# Side-chain swaps in a nanobody against a SAM domain-containing protein

The target was a SAM domain-containing protein from Clupeocephala, possibly only one domain of it: MCFSLSKAADLDHHWVAQAWLTDVGLPQYSQFFHTHLVDGRLLSTLTRTDLEKHLHVSKKAHQNSLLLGIQLLHTLSFDKESRRSECGNQNTDPVVWTCHRIIKWIKEIDLKEFADNLQNSGVHGAIMVLDPSFSSDTMATALCIPCNNRAGLDQEVEPLGTPPTLHRQSSLSSSSPSCHDDQQSLRRVKVEH

The starting binder was a nanobody (VHH): QVQLQESGGGLVQPGGSLRLSCAASGFTGWSVAEYWVRQAPEKGLEWVSTIVLVIETTYYKDSVKGRFTVSRDNAKNTLYLQMNSLKPEDAAQYYCAKLVASYRPSSGLRRTLDYRGQGTQVTVSS

Structure prediction before any mutation:
């Protein structure tokens, strides 16, 4: 039995269908989650097959978004307010950013005409930070930014799934307090024109 | 505390196949992704493949796409690399690595790339 399951029961199906799905950036599935009474306990057991067959989430990108959102809930011990509470701080880890926080960030970096395209995209902090395949191209696609420089994409096949810097522990000595776990540098979306 | 043990290497002819295993023990926390990397004598460490555990999505270096398959047995906590159509340039010491995450409100997400093991040698004879 998972110690988080008691807190998962506190996440009723109304909160999941309305608040949580909105935070993940997939409010279009709200009716399916609501009618299937998906609460925190059921959410914690969902598989890709359940999403596709029972909740009508057929796009793989949306399935991935939901699964990583559920994993973030696990990491936050199913605390209803932890993600939003952390998301409001200026220096919060991007992994907890909701879709709305990302939209706000996109507006702040002078891409406001594209920002609202993220509203139903399933782009949220856990996808940005924890999916090694998430890239500037993935973000540009979700923002619906024209990709007219497609000629370079085949040559830019360098894998986004490349692990972060790989060393043996023998290469120490860098002043590396825990604040040097800079997830933003690992998953930062590069915004250039 | 965390232990990774690679196995399954050996000597094969070009075109042959091998299946590498990486057994993990002593892990706690949220396992985000697992990797296969390799090192040939004249080259640095080279990424080969990734599996993102929660979403079960796999990624490959272009030179191995279609020939290598990464997979996982969750019950055994074991990562696999099925290597088919092996070429001389695939000869290397192969290592696995595991990315583990934990979250604390005071310091945010901490990601630890937990240690590669001793590796397993793949040799492709001409």
């Amino acid at each position: 039995m998972c110690f988080s399951l008691s807190k998962a029961a506190d996440l009723d199906h109304h909160w999941v269908a309305q608040a949580w799905l909105t935070d993940v950036g997939l409010p279009q599935y709200s009716q399916f989650f609501h009618t299937h009474l998906v609460d925190g306990r059921l959410l914690s057991t969902l598989t890709r097959t359940d999403l596709e067959k029972h909740l009508h989430v057929s796009k793989k990108a949306h399935q991935n978004s939901l699964l990583l959102g559920i994993q973030l809930l696990h990491t936050l011990s199913f605390d209803k307010e932890s993600r939003r509470s952390e998301c409001g701080n200026q220096n919060t880890d991007p992994v907890v950013w909701t879709c709305h926080r990302i939209i706000k960030w996109i507006k702040e970096i002078d891409l406001k005409e594209f920002a609202d395209n993220l509203q139903n995209s399933g782009v949220h902090g856990a996808i940005m930070v924890l999916d090694p395949s998430f890239s500037s191209d993935t973000m540009a696609t979700a923002l619906c930014i024209p990709c007219n420089n497609r000629a370079g994409l085949d040559q830019e096949v360098e894998p986004l799934g490349t692990p972060p810097t790989l060393h043996r522990q023998s290469s120490l000595s860098s002043s590396s307090p825990s604040c040097h776990d800079d997830q933003q540098s690992l998953r930062r979306v590069k915004v250039e024109h | 505390q965390v232990q990774l043990q690679e196995s399954g290497g050996g000597l094969v002819q070009p075109g042959g196949s091998l299946r590498l295993s990486c057994a993990a023990s002593g892990f706690t926390g949220w396992s985000v992704a697992e990797y296969w990397v390799r090192q040939a004598p004249e080259k640095g460490l080279e990424w080969v493949s990734t599996i993102v555990l929660v979403i079960e999505t796999t990624y490959y270096k272009d030179s191995v796409k279609g020939r290598f398959t990464v997979s996982r047995d969750n019950a055994k906590n074991t990562l696999y690399l099925q290597m088919n159509s092996l070429k001389p340039e695939d000869a290397a010491q192969y290592y696995c690595a595991k990315l583990v995450a934990s979250y604390r409100p005071s310091s945010g997400l901490r990601r630890t790339l937990d240690y590669r093991g001793q590796g397993t040698q793949v040799t492709v004879s001409s």

Residues are numbered sequentially along each chain, not by an antibody scheme. Every structure and outcome was computed, with no laboratory measurement behind it.

The site combined helices and loops. The binder's Val54 and Ile55, in CDR2, lay against a helical stretch of the target running from Asn64 to Gln71, while Trp30, in CDR1, reached target Gln71, Thr75 and Leu130. From CDR3, Tyr103 and Leu109 met the surface around target Val95. The binder's Val52 and Tyr59 faced the target loop at Pro132 and Ser133, and framework Trp47 lay along another loop around target Thr162.

## Y103F

Relative to the starting design, the Y103F variant sharply reduced predicted binding. The binder's Tyr103 had rested against target Leu76, Glu86, Val95 and Val96, with a hydrogen bond to Glu86. Phenylalanine keeps the ring and lacks only the hydroxyl, which suggests that this bond mattered in the starting pose. The variant could not be placed reliably, so its own contacts were unknown.

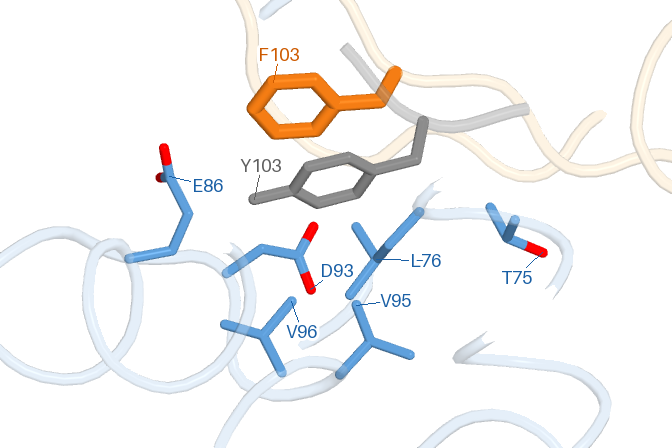
Y103F laid onto the earlier pose, with the old side chain gray, the new one orange, and target residues including Leu76, Glu86 and Val95 blue. Throughout, dashed lines are the polar contacts of just the one model drawn; the discussion ignores those that don't recur across predictions.

## Y35K+L109N+R111T

The computed reading of Y35K+L109N+R111T was a probable large loss in affinity. In CDR1, Tyr35 had leaned on target Pro163. In CDR3, Leu109 had met target Val95 and bonded through its backbone to Asp93, while Arg111 only grazed the target. Giving up nonpolar contact may have been costly, but with no dependable pose and all swaps made together, none could be singled out.

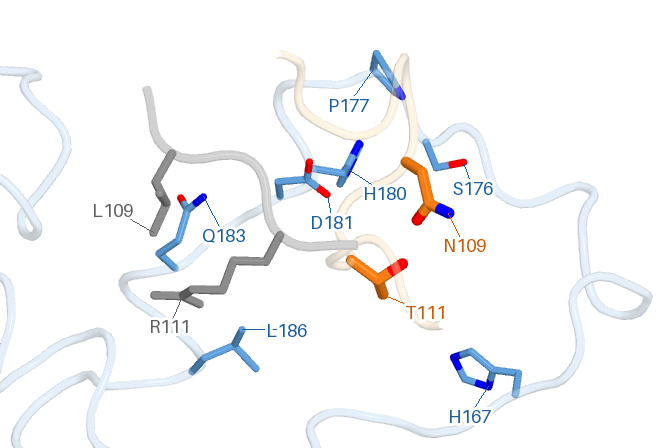
R111T and L109N laid onto the earlier pose, with target residues including His167, Gln183 and Leu186.

## Y103L

The modelled interaction of the Y103L variant lost much of its strength against the starting design, which remained the running best. Leucine offered neither an aromatic ring for the nonpolar patch at target Leu76 and Val95 nor a hydrogen bond for Glu86. Again no trustworthy pose emerged. Hydrophobic character alone was apparently insufficient in this background.

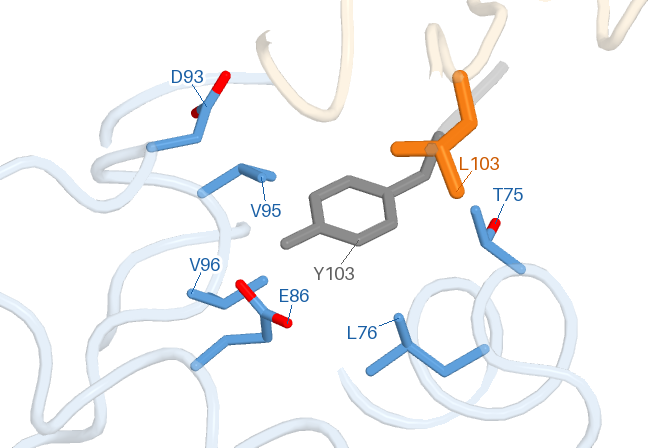
Y103L laid onto the earlier pose, near target Leu76, Glu86, Val95 and Val96.

## I55L

The I55L variant improved predicted binding and became the running best. Like isoleucine, the binder's Leu55 lay against target Asn64 and Leu68 and made a backbone hydrogen bond to Arg48. In a shifted pose it also reached target Asp131. Moving the branch one carbon farther from the backbone may have let the same nonpolar volume fit more closely.

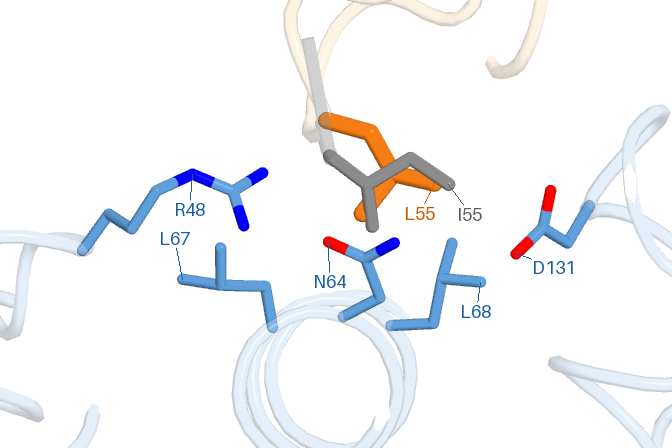
I55L among target Arg48, Asn64, Leu67, Leu68 and Asp131.

## G108E

The prediction for G108E was a probable loss in affinity. In CDR3, Gly108 had brushed target Glu86, whereas the glutamate brushed target Asp93. The pose moved, and the binder's Ser106 gained a backbone hydrogen bond to target Glu86. A negative charge near these acidic residues, or the loss of glycine's flexibility, may have outweighed that bond.

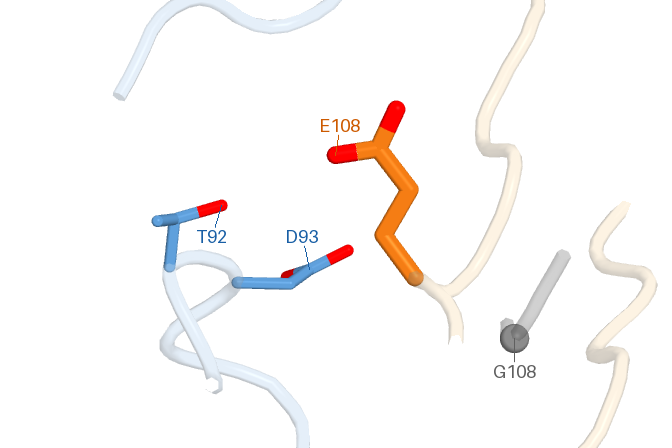
G108E near target Thr92 and Asp93, with the old binder laid onto the new pose.

## W30T

The interaction made by the W30T variant was predicted to lose strength. In the running best, Trp30 made only glancing contact with target Gln71 and Thr75. Threonine touched these just as lightly, along with His74, in a shifted pose. Such faint contacts did not explain the loss.

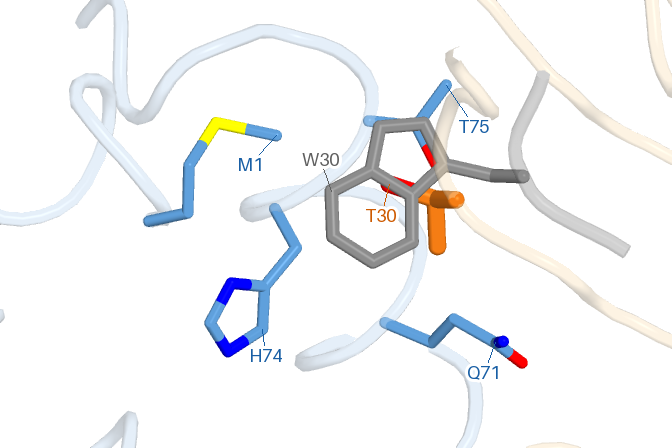
W30T beside target Gln71, His74 and Thr75.

## W30N

The W30N variant did essentially nothing to predicted binding and was not kept. Asparagine left target Gln71 and Thr75 and merely skimmed Met1, while the binder's Val54 lost its contact with target Gln71 as the pose moved. A large aromatic group therefore seemed dispensable here, though it was unclear why asparagine fared better than threonine.

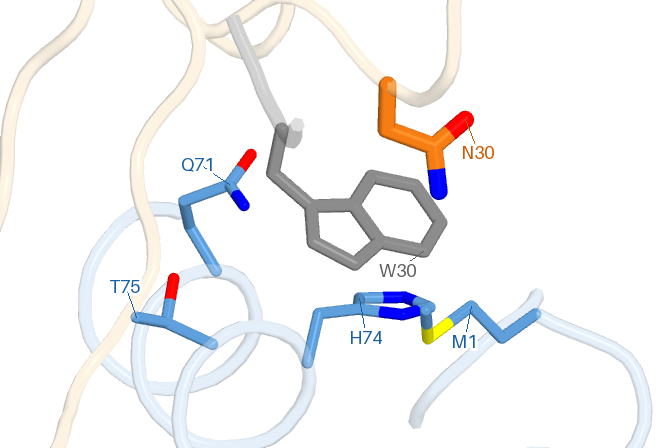
W30N with target Met1, Gln71, His74 and Thr75.

## A101L

The computed verdict on A101L was a probable large gain in affinity. In CDR3, Ala101 had scarcely reached target Thr75, but leucine settled against it as the pose adjusted. Threonine presents a methyl group as well as a hydroxyl, and the longer nonpolar side chain plausibly filled a gap beside it. The running best now carried I55L+A101L.

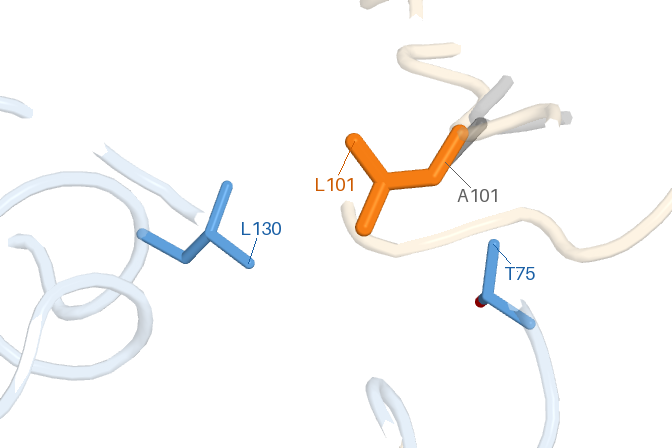
A101L with target Thr75 and Leu130.

## L55N

The modelled interaction of the L55N variant was far weaker than that of the running best. The binder's Leu55 had covered target Asn64, Leu67 and Leu68 and bonded through its backbone to Arg48. Asparagine gave up all of this and lay against target Pro132.

The rearrangement spread. The binder's Trp30 moved onto target Leu68, Leu72 and Leu130, its Tyr59 left target Pro132, and its Arg111 left target Asp93 and Val129. A polar amide is a poor partner for leucines, and it probably failed to hold CDR2 on the helix.

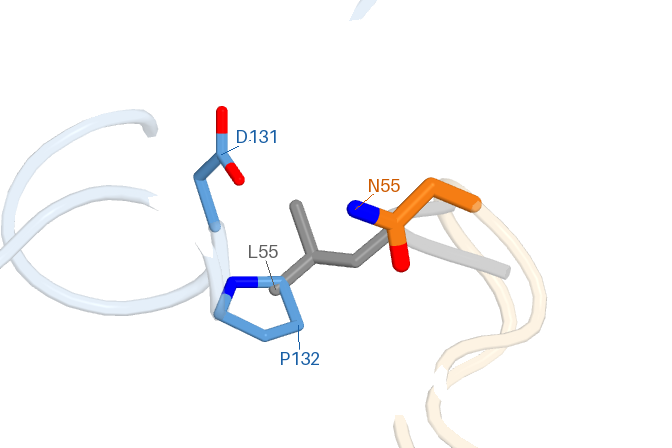
L55N near target Asp131 and Pro132, with the old binder laid onto the new pose.

## L99D

The L99D variant reduced predicted binding. Leu99, in CDR3, had only skimmed target Leu130, and aspartate lightly touched both Leu130 and Pro163. As the pose changed, the binder's Trp47 came away from target Thr162 and its Arg111 from target Val129. A short, charged side chain may have been hard to accommodate beside nonpolar groups.

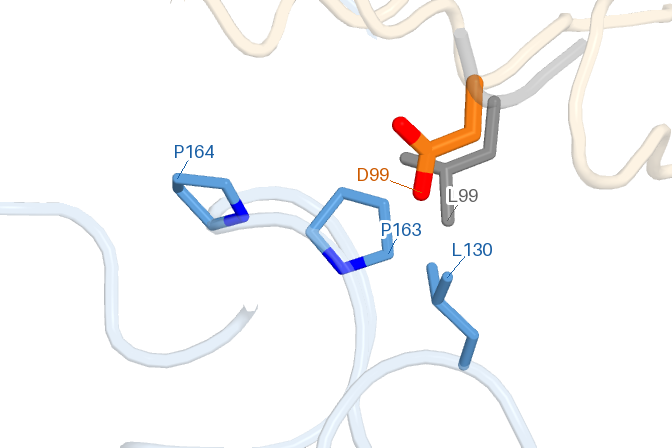
L99D near target Leu130, Pro163 and Pro164.

## W30D+S31T+T50D

The prediction for W30D+S31T+T50D was a probable gain in affinity. By this stage the binder's Trp30 had been resting on target Met1 and His74. Aspartate instead sat against target Thr75 and formed hydrogen bonds to Gln71, Thr75 and the Thr75 backbone. The binder's Thr31 grazed target Gln71 as serine had, and its position 50, in CDR2, exchanged a faint contact with target Gly161 for one with Pro132.

The shift also parted framework Leu45 from target Leu166 and framework Trp47 from target Thr162. A carboxylate suits the amide and hydroxyl donors on this helix, which offers a plausible explanation, but no variant isolated W30D. All three swaps joined I55L+A101L in the running best.

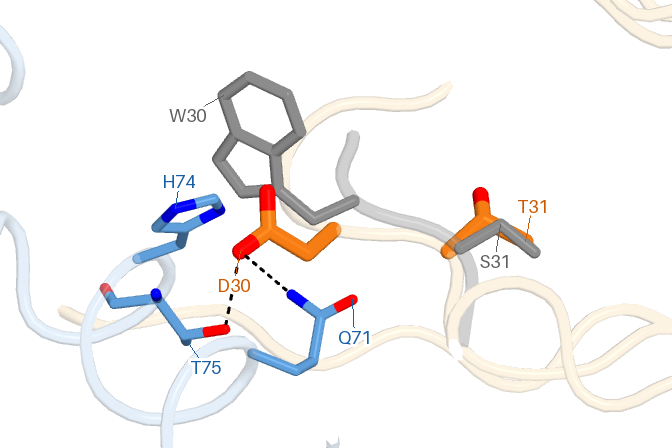
W30D and S31T beside target Gln71, His74 and Thr75, with the old binder laid onto the new pose.

## L55A

The computed interaction of the L55A variant lost strength against the running best. Alanine retained the backbone hydrogen bond to target Arg48 but lost leucine's contacts with Asn64, Leu67, Leu68 and Asp131. New contacts from the binder's Tyr59, Leu101 and Arg111 in the shifted pose did not compensate. Position 55 appeared to need nonpolar bulk as well as its backbone bond.

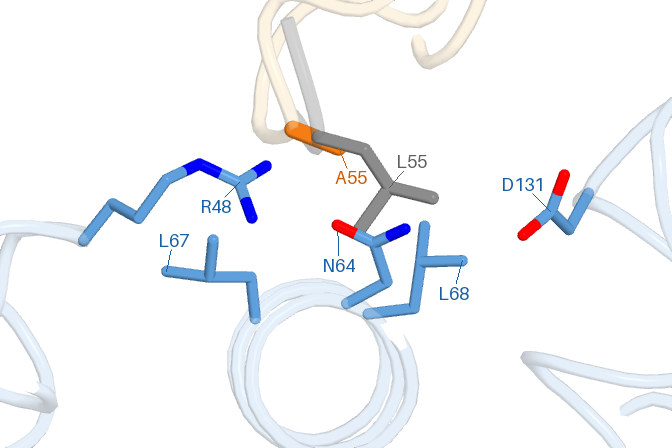
L55A among target Arg48, Asn64, Leu67, Leu68 and Asp131.

## L99Q

The L99Q variant left predicted binding essentially unchanged and was not carried forward. Leucine had been in marginal contact with target Leu130 and Thr162, and glutamine stayed just within reach of Leu130. Set beside L99D, this suggested that aspartate's charge or shape had mattered more than polarity, although the backgrounds differed.

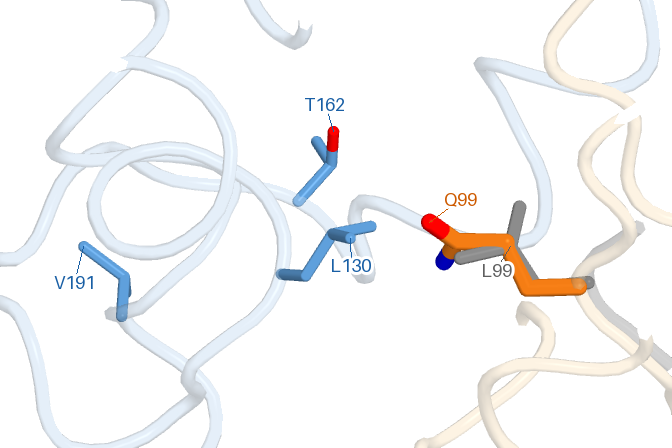
L99Q near target Leu130, Thr162 and Val191.

## Y103V

The computed reading of Y103V was probably no real difference, and tyrosine was retained. In the running best, Tyr103 lay against target Thr75, Leu76 and Glu86 without its original hydrogen bond. Valine kept only the Thr75 contact, but the pose shifted so that the binder's Leu101 met target Val95 and its Leu109 met target Leu72 and Thr75. The interface may have come to depend less on tyrosine, with neighbouring leucines making up for the smaller side chain.

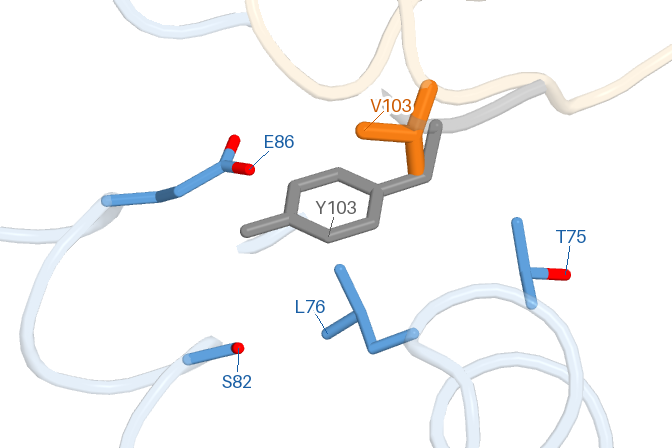
Y103V with target Thr75, Leu76, Ser82 and Glu86.

## D114N

The modelled interaction of the D114N variant kept the strength of the running best without displacing it. Neither side chain at this CDR3 position held a stable contact with the target, which probably explains why removing the charge mattered little. Elsewhere, the binder's Tyr35, Leu45 and Trp47 gained contacts around target Pro164 and Leu166, while its Val54 left target Leu67 and its Leu113 left target Leu166.

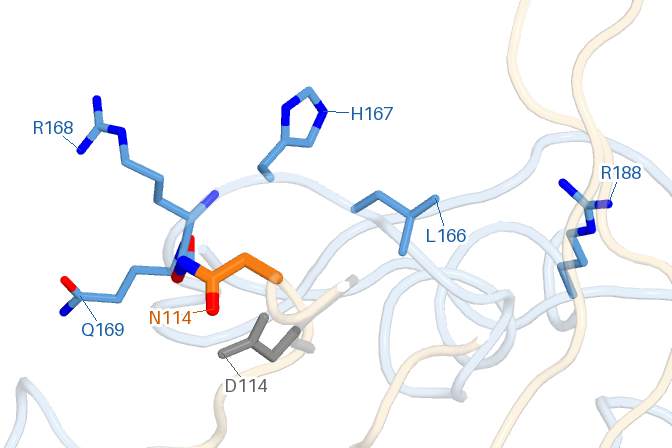
D114N with target residues including Leu166, His167, Arg168 and Arg188.

## D30M+Y103I+G108S

The prediction for D30M+Y103I+G108S was a probable loss in affinity. Methionine lay against target His74 and Thr75 but made none of aspartate's hydrogen bonds. The binder's Ile103 kept only target Leu76, and its Ser108 brushed target Glu86 and Asn91. Nearby, its Val32 left target Gln71, while its Thr31, Leu101 and Leu109 gained contacts. The missing polar bonds may have contributed, but their effect could not be separated from the CDR3 swaps.

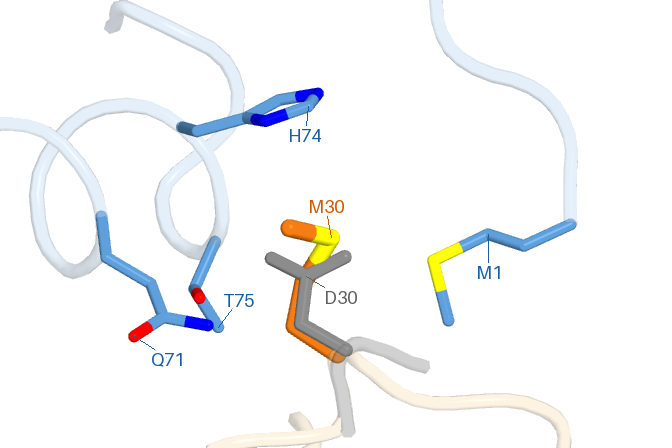
D30M beside target Met1, Gln71, His74 and Thr75.

## D30T+D50T+V52N

The D30T+D50T+V52N variant had essentially no effect on predicted binding and was not kept. The binder's Thr30 rested on target Gln71 without aspartate's hydrogen bonds, its Val32 lost that same target residue, and its Thr50 made no lasting contact. At binder position 52, valine's contact with target Pro132 gave way to a hydrogen bond from asparagine to the backbone of target Leu130. That bond may have offset the losses in CDR1. In this combination, at least, neither aspartate was essential.

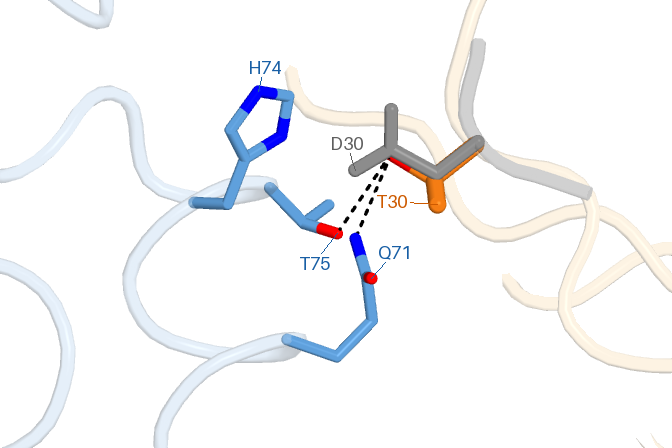
D30T beside target Gln71, His74 and Thr75.

## The overall best: W30D+S31T+T50D+I55L+A101L

The best design was predicted to bind far better than the start, and its interface was modelled with confidence.

Its sequence was: QVQLQESGGGLVQPGGSLRLSCAASGFTGDTVAEYWVRQAPEKGLEWVSDIVLVLETTYYKDSVKGRFTVSRDNAKNTLYLQMNSLKPEDAAQYYCAKLVLSYRPSSGLRRTLDYRGQGTQVTVSS

CDR1 and CDR2 covered the target's helical stretch from Asn64 to Thr75 and its loop around Pro132. CDR3 added Leu101 on target Thr75, Leu109 on target Val95, and a salt bridge from Arg111 to target Asp93. The binder's Val37, Trp47 and Leu113 gathered around target Leu166.

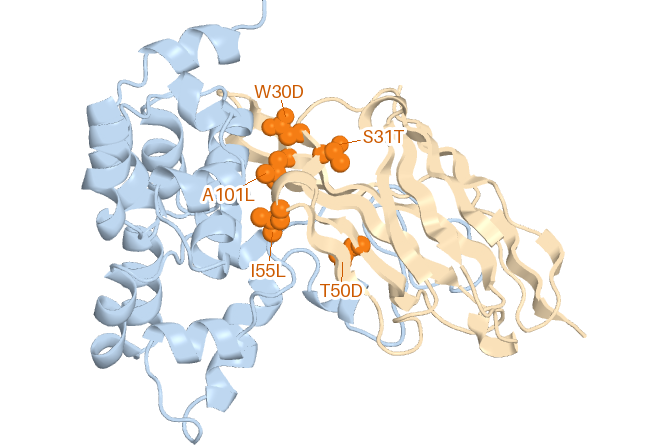
The whole final complex, with the target pale blue, the binder pale orange, and side chains that differ from the start as orange spheres.

## What this target wants from a binder

The predictions most clearly favored leucine at binder positions 55 and 101, the former against target Leu67 and Leu68 and the latter against target Thr75. At binder position 30, they favored a combination containing aspartate bonded to target Gln71 and Thr75, although a combination containing threonine did about as well. Tyrosine was the safest choice at binder position 103: replacing it was very costly in the starting design, where it bonded to target Glu86, though valine was tolerated later.

The predictions disfavored a small or polar side chain at binder position 55, and acidic ones at position 99, near target Leu130, and position 108, near target Glu86 and Asp93. Neutral amides were tolerated at binder positions 99 and 114. Overall, they favored nonpolar side chains long enough to reach the helical surface, with no added negative charge beside the target's acidic or nonpolar patches near CDR3.